# Interface edits in an antibody Fv against a Rap1a domain protein

The target sequence comes from a Rap1a immunity protein domain-containing protein of Jwalphavirus jwalpha: MKTIIIALGLLFAANTLAAENTHKDAMQACIVQGEYASTLQQLRQKHSTMSLGVALEVIDGEFRGPKGQKKMLYATAEYVFSYGRWADHEDVSNAVLAYCIRGSNAGLKNQGTK

The starting antibody Fv is: VH: QVQLQESGPGLVKPSETLSLTCTVSGGSVSSSGVSWGWIRQPPGKGLEWIGSIYQGGVTLYNPSLKSRVTISVDTSKNQFSLKMNSMTAADTAVYYCAREDLLEDRNDPDRRIFVFAYWGQGTLVTVSS VL: QSALTQPPSVSGAPGQRVAISCTGSSAKVLAGSYVHWYQQLPRTAPKLLIYGSDNRLSGVPDRFSGSQSGTSASLVITGLQPEDEADYFCQSFVLPRLYHVFGTGTKVTVL

This is the structural model for those sequences.
């Protein structure tokens, strides 16, 4: 649990800061991850066969964007599957959004401190 | 060579349920690396994706339709099906079944791309009293 | 409520070049997603031409080409032929909500 959470936060910080220099771009990227997390959790609740492997397959075949943004989608998928299937999808979404924002701020702070 | 053929009623009464079946030949509905979709086109209008079913039975649906759509697979008959509840005149359209394949990206050898590469001929469904 | 907008029609004489735009309503629609292109001849099923923005399907003439930049994609037909008269649709996949969307469609007229 803690290892997955730490890795997710570090991944978001690295990818967000490397790709974007503004708070608006970082916020928009995090909103996308939160919306994806909500969608994925709702699919898990509807389909007993919805697995991390299925989620990764869809990302691989449907997503074109930069490798860093693809890594963020993978990390979000892994984080969603660390929750219980019946966790509220808005709570999962808000947790992803919060971790994404915290990771972005931590990355900016770490680069700015001595 | 994979071929897809839609079958089902051409006429549905308002409020009733549409049931369509797509029969797959020259391949298996259980093939890995593919998904199976339904797309419709009202007469004289554009294409609208209804939904798709991936391996393992996971479905994705058009958000505007998802409350009344179900897509399923019957592996014993090599078929997949569309059920759409509460039909109205606005649902009159040609209904296509299609298969998404993973095709090679010539610009990045590590990528495969899902795309609707195979389509059925389409079947007209009219919603009328 | 299509998220992909195309011009309703374009036209050209035989031998000319025409271009069809496909524009996403937001960065989420095109900037992170592949764009595919389909040709639909009258009363027939759509036929895949271009996938993954610029990959031509085997058997499609090389006068068809695709490109994508930002929130916009383009299909170009050079050396326009009478048989190219058809409707053309772009199509993409929308993250984060995981659904497919087709463009509004463009009628190509030859002459």
């Amino acid at each position: 649990m803690k290892t997955i959470i730490i890795a997710l936060g570090l991944l978001f910080a690295a990818n967000t800061l490397a790709a974007e220099n503004t708070h608006k771009d970082a916020m928009q990227a995090c909103i996308v991850q939160g919306e994806y997390a909500s969608t994925l959790q709702q699919l898990r609740q509807k389909h007993s066969t919805m697995s991390l492997g299925v989620a990764l397959e869809v990302i691989d075949g449907e997503f074109r964007g930069p490798k860093g943004q693809k890594k963020m989608l993978y990390a979000t998928a892994e984080y969603v599957f660390s929750y219980g299937r019946w966790a509220d999808h808005e709570d999962v979404s808000n947790a992803v959004l919060a971790y994404c924002i915290r990771g972005s701020n931590a990355g900016l702070k770490n680069q700015g401190t001595k | 060579q994979v071929q897809l053929q839609e079958s089902g009623p051409g006429l549905v009464k308002p409020s009733e349920t549409l049931s369509l079946t797509c029969t797959v030949s020259g391949g298996s509905v259980s093939s890995s690396g593919v998904s199976w979709g339904w797309i419709r086109q009202p007469p004289g209008k554009g294409l609208e994706w209804i939904g798709s079913i991936y391996q393992g039975g996971v479905t994705l649906y058009n958000p505007s339709l998802k409350s009344r759509v179900t897509i399923s697979v019957d592996t014993s008959k090599n078929q997949f099906s569309l059920k759409m509840n509460s039909m109205t005149a606005a649902d009159t359209a040609v209904y296509y079944c299609a298969r998404e394949d993973l095709l090679e990206d010539r610009n990045d050898p590590d990528r495969r791309i899902f795309v609707f590469a195979y389509w059925g001929q389409g079947t007209l469904v009219t919603v009328s009293s | 409520q299509s998220a992909l907008t195309q011009p309703p029609s374009v036209s050209g004489a035989p031998g000319q070049r025409v271009a069809i735009s496909c524009t996403g309503s937001s960065a989420k629609v095109l900037a992170g997603s592949y764009v595919h292109w389909y040709q639909q001849l009258p009363r027939t099923a759509p036929k895949l031409l271009i996938y993954g923005s610029d990959n031509r399907l085997s058997g499609v003439p090389d006068r068809f080409s695709g490109s994508q930049s930002g929130t916009s994609a383009s299909l170009v037909i050079t050396g326009l032929q009478p048989e190219d008269e058809a409707d053309y649709f772009c199509q993409s996949f929308v993250l984060p909500r995981l659904y497919h969307v087709f463009g509004t469609g463009t009628k190509v007229t030859v002459l």

The site is mostly helical, spanning roughly D25 to L73, with loop segments around H47 and R64. Target residues carry no prefix, while H: and L: mark the binder's heavy and light chains, each numbered sequentially. All structures and binding outcomes here are computed, and none is measured.

Candidate 1. L:L95->Y replaces a CDR-L3 leucine that rests against F63. With this edit, the modeled complex seems more loosely bound than the starting design. The variant cannot be placed reliably on the target, so its contacts are unknown. Tyrosine may be too bulky or polar for this hydrophobic spot.

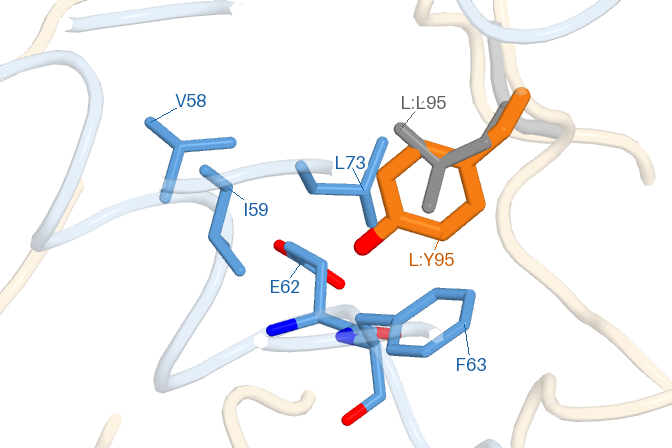
L:L95->Y is overlaid on the earlier pose near V58, E62, F63 and L73, with the old side chain gray, the new one orange and target residues blue. Throughout, dashed lines are the polar contacts of just the one model drawn; the text counts only contacts that most of the models share.

Candidate 2. L:Y34->H changes a CDR-L1 tyrosine lying against E62, F63 and R64. Modeling suggests that the edit loosens binding relative to the starting design. No dependable pose emerges, but the smaller, more polar ring plausibly covers this stretch less well.

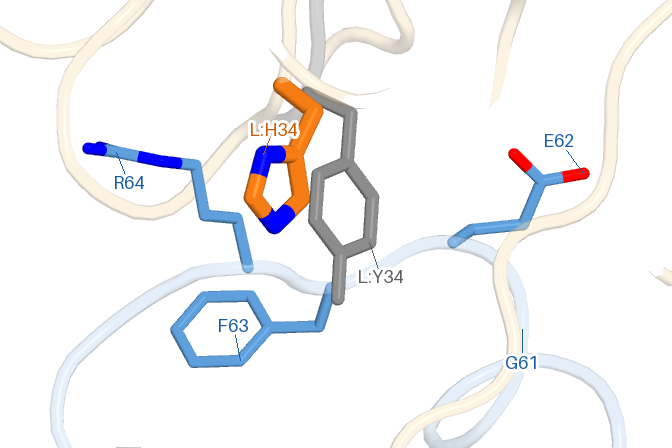
L:Y34->H is overlaid on the earlier pose beside G61, E62, F63 and R64.

Candidate 3. H:R111->P removes a CDR-H3 arginine that hydrogen-bonds to the backbone of R64 and G65 and sits near the like-charged K70. Predicted binding comes out weaker than for the starting design. The new contacts are uncertain. Proline restricts the backbone and may distort the loop, a cost separate from losing the arginine.

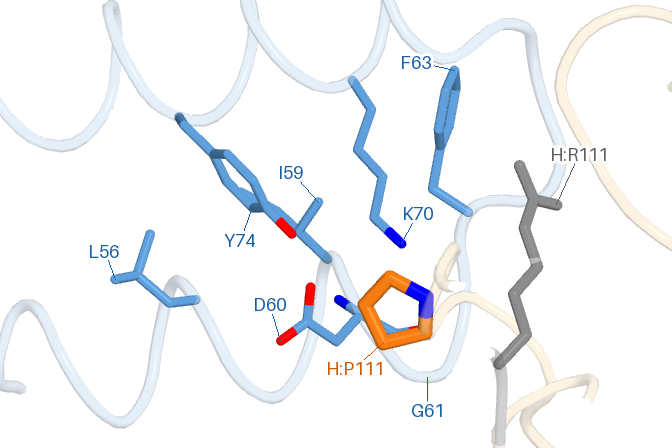
H:R111->P is overlaid on the earlier pose near D60, G61, F63 and K70.

Candidate 4. The edits are H:R112->Y + H:F114->T + L:A31->S + L:L98->V. In CDR-H3, H:R112 grazes D60 and G61, while H:F114 lies against E57, G61 and E62 and shares a backbone hydrogen bond with G61. L:A31 brushes G65, and L:L98 contacts Y36 and T39. The variant's predicted binding is impaired, and the edits are dropped. Its placement is unresolved. Shrinking H:F114 and L:L98 may cost hydrophobic contact, although no edit is isolated.

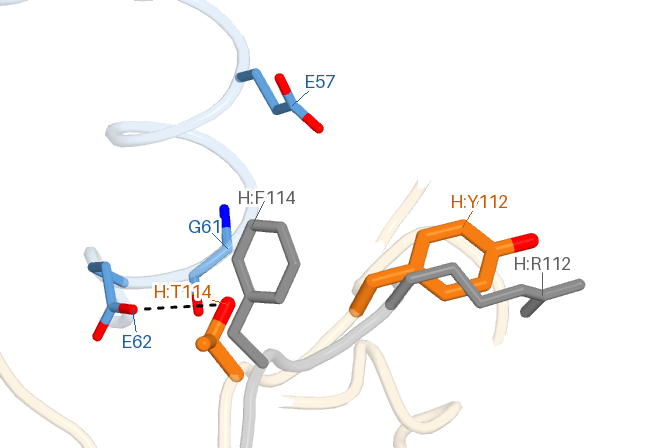
H:F114->T and H:R112->Y are shown with E57, G61 and E62.

Candidate 5. The edits are H:L60->I + H:I113->L + L:K28->I + L:S53->G. H:L60 contacts L43, and L:K28 touches V32 and forms a salt bridge with E35. H:I113 and L:S53 only skim G61 and R64, respectively. This binder is predicted to bind more weakly than the starting design, which remains the best so far. Without a trustworthy pose, contacts cannot show which edit is responsible.

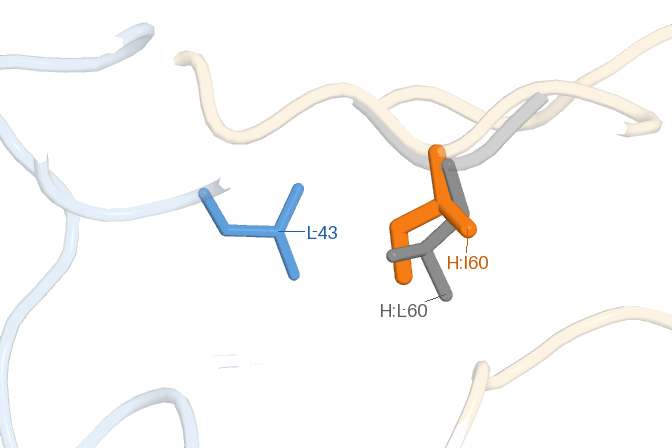
H:L60->I is overlaid on the earlier pose beside L43.

Candidate 6. L:K28->Y changes only the CDR-L1 lysine that meets V32 and E35. With this edit, the modeled complex seems far more tightly bound, and the tyrosine is carried forward. It lies along Q28, A29, V32 and Q69 and hydrogen-bonds to the D25 backbone. Nearby, backbone hydrogen bonds form between L:G32 and G65 and between L:Y34 and E62, while some heavy-chain contacts lapse, including H:Y54 with V58. A ring that covers the helix and is anchored by its hydroxyl appears to be worth more than the salt bridge.

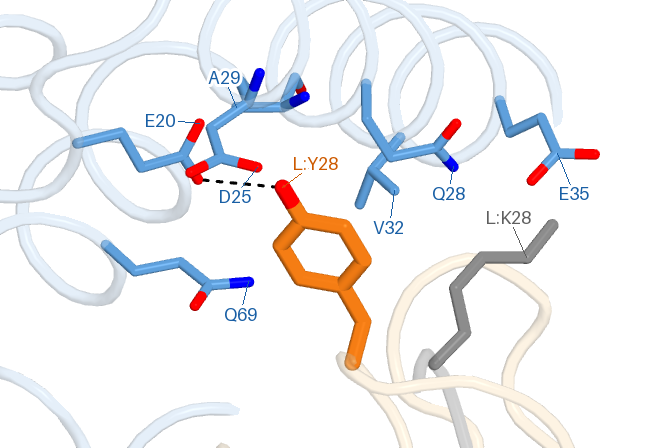
L:K28->Y is shown with D25, Q28, A29, V32, E35 and Q69.

Candidate 7. L:H100->K replaces a CDR-L3 histidine that scarcely reaches E62. The modeled complex suggests tighter binding than for the best design so far, and the edit is kept. The lysine forms a salt bridge with E62, while L:P96 gains contact with E35 and L:L98 with Y36. Its greater reach and dependable positive charge probably suit the carboxylate better than histidine does.

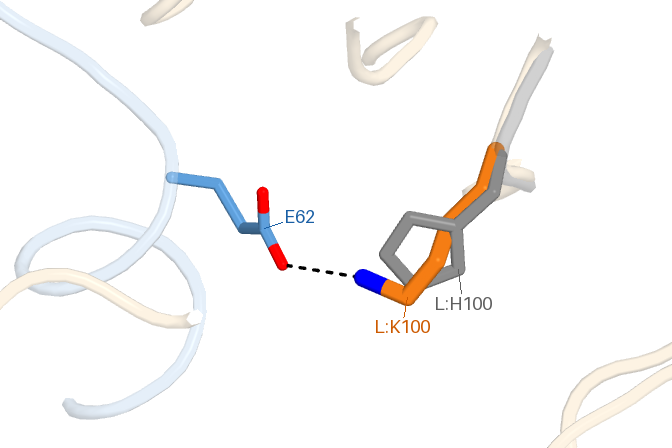
L:H100->K is shown with E62.

Candidate 8. H:T59->Y alters a CDR-H2 threonine that hydrogen-bonds to H47 through both backbone and side chain. Predicted binding comes out far weaker than for candidate 7, the best design so far. The tyrosine leans on H47 without those bonds, and H:V58 loses contact with H47. New contacts from H:Y54 to V58 and E62 apparently cannot make up for the lost polar fit.

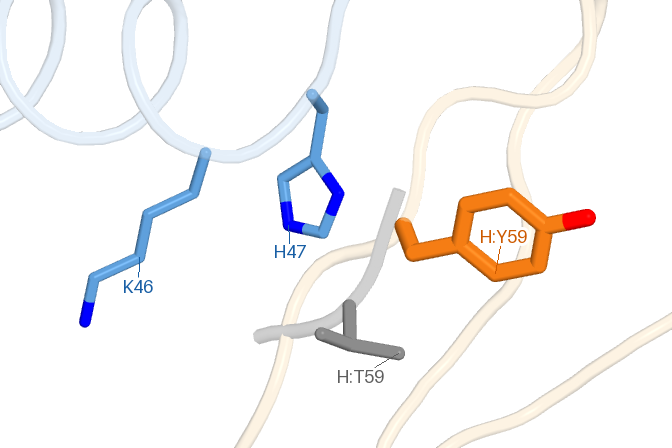
H:T59->Y is shown with K46 and H47.

Candidate 9. H:E100->H replaces a CDR-H3 glutamate close to the like-charged E62. Predicted binding is essentially unchanged, and the edit is not kept. The histidine makes only marginal contact with E62, and L:L95 loses contact with Y36. Any relief of repulsion may be small or offset by that loss.

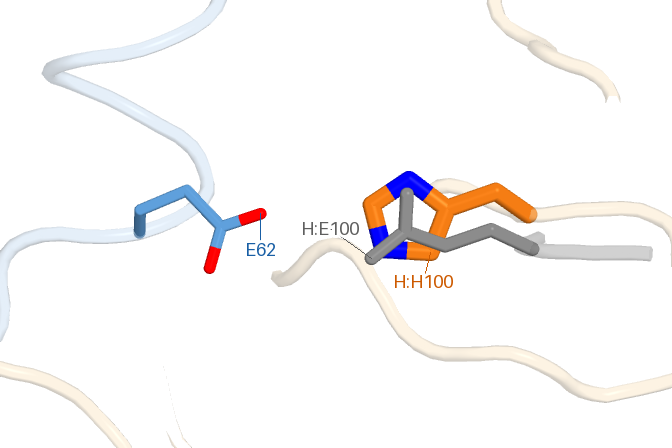
H:E100->H is shown with E62.

Candidate 10. H:G57->Y adds a side chain where a CDR-H2 glycine just brushes H47. This binder is expected to bind more weakly than the best design so far. The tyrosine contacts H47, T49 and M50, with hydrogen bonds to H47 and the T49 backbone, but H:G56 loses its backbone bond to T49. Glycine may permit a loop shape that matters more than the added contact.

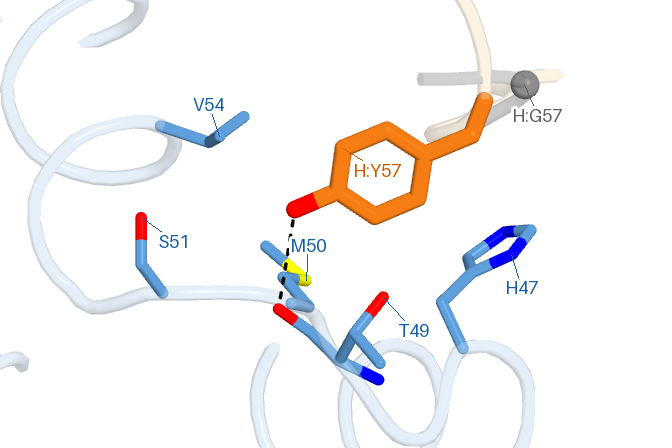
H:G57->Y is shown with H47, T49, M50 and V54.

Candidate 11. The edits are H:G56->A + H:L60->E + H:R111->K + L:L95->F. Beforehand, the H:G56 backbone bonds to T49, H:L60 contacts L43, H:R111 bonds to the G65 backbone, and L:L95 sits among Y36, F63 and L73. With these edits, the modeled complex seems far more loosely bound than candidate 7. H:A56 keeps its bond, H:E60 stays against L43, and H:K111 has no lasting contact. L:F95 retains F63 and L73 but trades Y36 for V58, I59 and E62. A charge against L43 and extra bulk at L:95 are plausible costs, though neither is tested alone in this design.

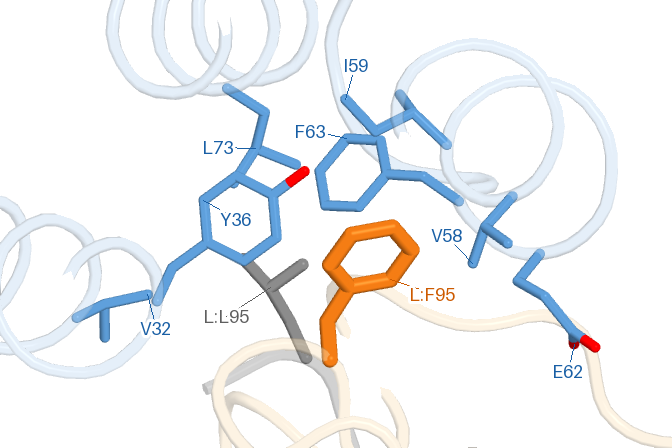
L:L95->F is shown with Y36, V58, I59, E62, F63 and L73.

Candidate 12. The edits are H:Y54->R + H:R111->E + L:S33->L + L:R97->E. H:Y54 grazes E62, H:R111 bonds to the G65 backbone, L:S33 contacts F63, and L:R97 rests on E35. The modeled complex suggests much looser binding than for the best design so far. Salt bridges join H:R54 to E57 and H:E111 to K70, L:L33 stays on F63, and L:E97 only skims T39. The pose shifts, parting L:Q68 from R64 and L:P96 from V32. Crowding at L:33 or an acid near E35 could be responsible, but the effects cannot be separated.

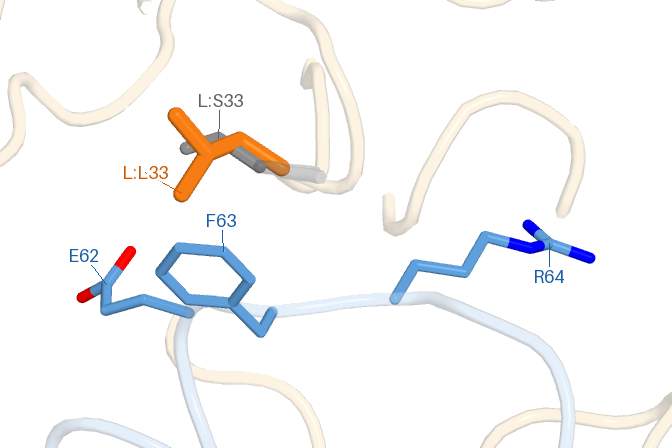
L:S33->L is shown with E62, F63 and R64.

Candidate 13. The edits are H:R106->E + H:R111->S + L:P96->V + L:R97->G. H:R106 has no persistent target contact, and H:R111 bonds to the G65 backbone. L:P96 contacts V32 and E35 and bonds to T39 through its backbone, while L:R97 touches E35. Predicted binding is improved over candidate 7, and all four edits are carried forward. Neither new heavy-chain residue holds a contact, L:V96 stays on V32 and E35 without the T39 bond, and L:G97 brushes T39. Elsewhere, H:Y54 regains V58, L:S53 hydrogen-bonds to R64, and L:L98 reaches L40. A more flexible CDR-L3 may settle better on the helix, although no single edit can be credited.

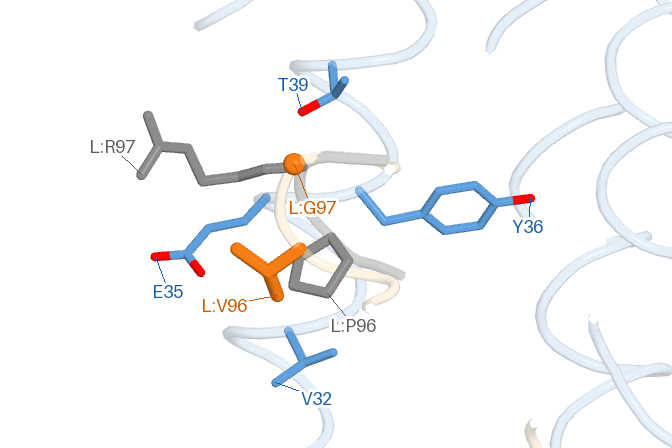
L:P96->V and L:R97->G are shown with V32, E35, Y36 and T39.

Candidate 14. L:F93->L changes a CDR-L3 phenylalanine spanning V58, E62 and F63. Predicted binding comes out far weaker than for candidate 13. The leucine keeps E62 and F63 but no longer reaches V58, and L:L98 loses L40. The full ring probably both fills this space and supports the loop.

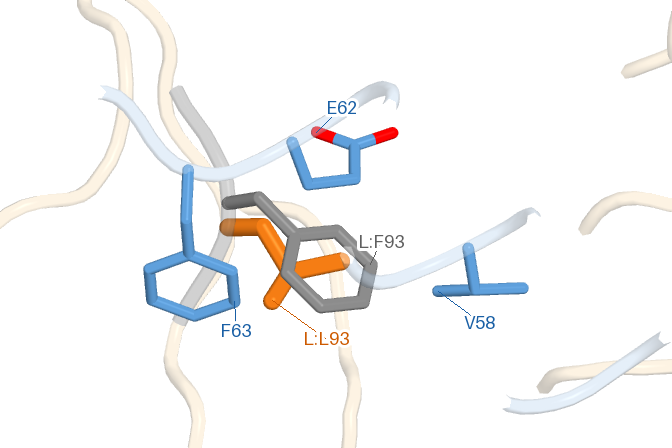
L:F93->L is shown with V58, E62 and F63.

The best design overall is candidate 13, which carries L:K28->Y + L:H100->K + H:R106->E + H:R111->S + L:P96->V + L:R97->G. Its interface is modeled with confidence, and it is predicted to bind far more strongly than the starting design.

Its sequence is: VH: QVQLQESGPGLVKPSETLSLTCTVSGGSVSSSGVSWGWIRQPPGKGLEWIGSIYQGGVTLYNPSLKSRVTISVDTSKNQFSLKMNSMTAADTAVYYCAREDLLEDENDPDSRIFVFAYWGQGTLVTVSS VL: QSALTQPPSVSGAPGQRVAISCTGSSAYVLAGSYVHWYQQLPRTAPKLLIYGSDNRLSGVPDRFSGSQSGTSASLVITGLQPEDEADYFCQSFVLVGLYKVFGTGTKVTVL

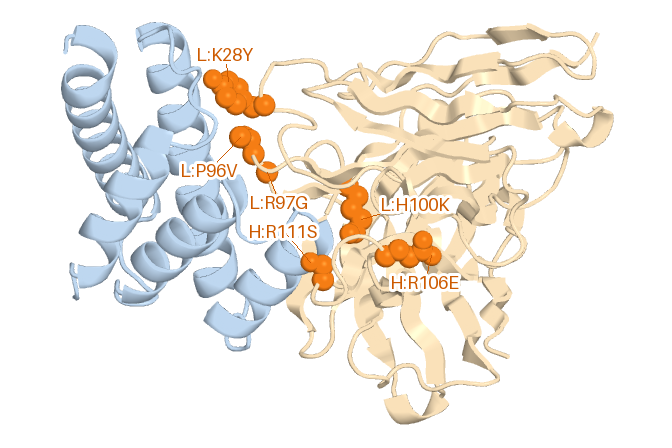
The final complex is shown with the target pale blue, the binder pale orange and side chains that differ from the start as orange spheres.

Against this target, the predictions favor an interface carried largely by the light chain. The clearest gains come from tyrosine at L:28, along the helix from D25 to V32, and lysine at L:100, paired with E62. Around E62 and F63, they favor large aromatic rings at L:34 and L:93, but leucine over an aromatic at L:95. On the heavy chain, they favor glycine at H:57 and a small hydrogen-bonding threonine at H:59 beside H47.

Grouped edits give more tentative support to hydrophobic side chains at H:60, H:114 and L:98, and to valine and glycine at L:96 and L:97. H:111 need not be arginine, since serine is tolerated in combination, but proline is disfavored. The predictions also argue against adding bulk beside H47, trimming the rings near F63, and accepting new salt bridges at the cost of a shifted pose.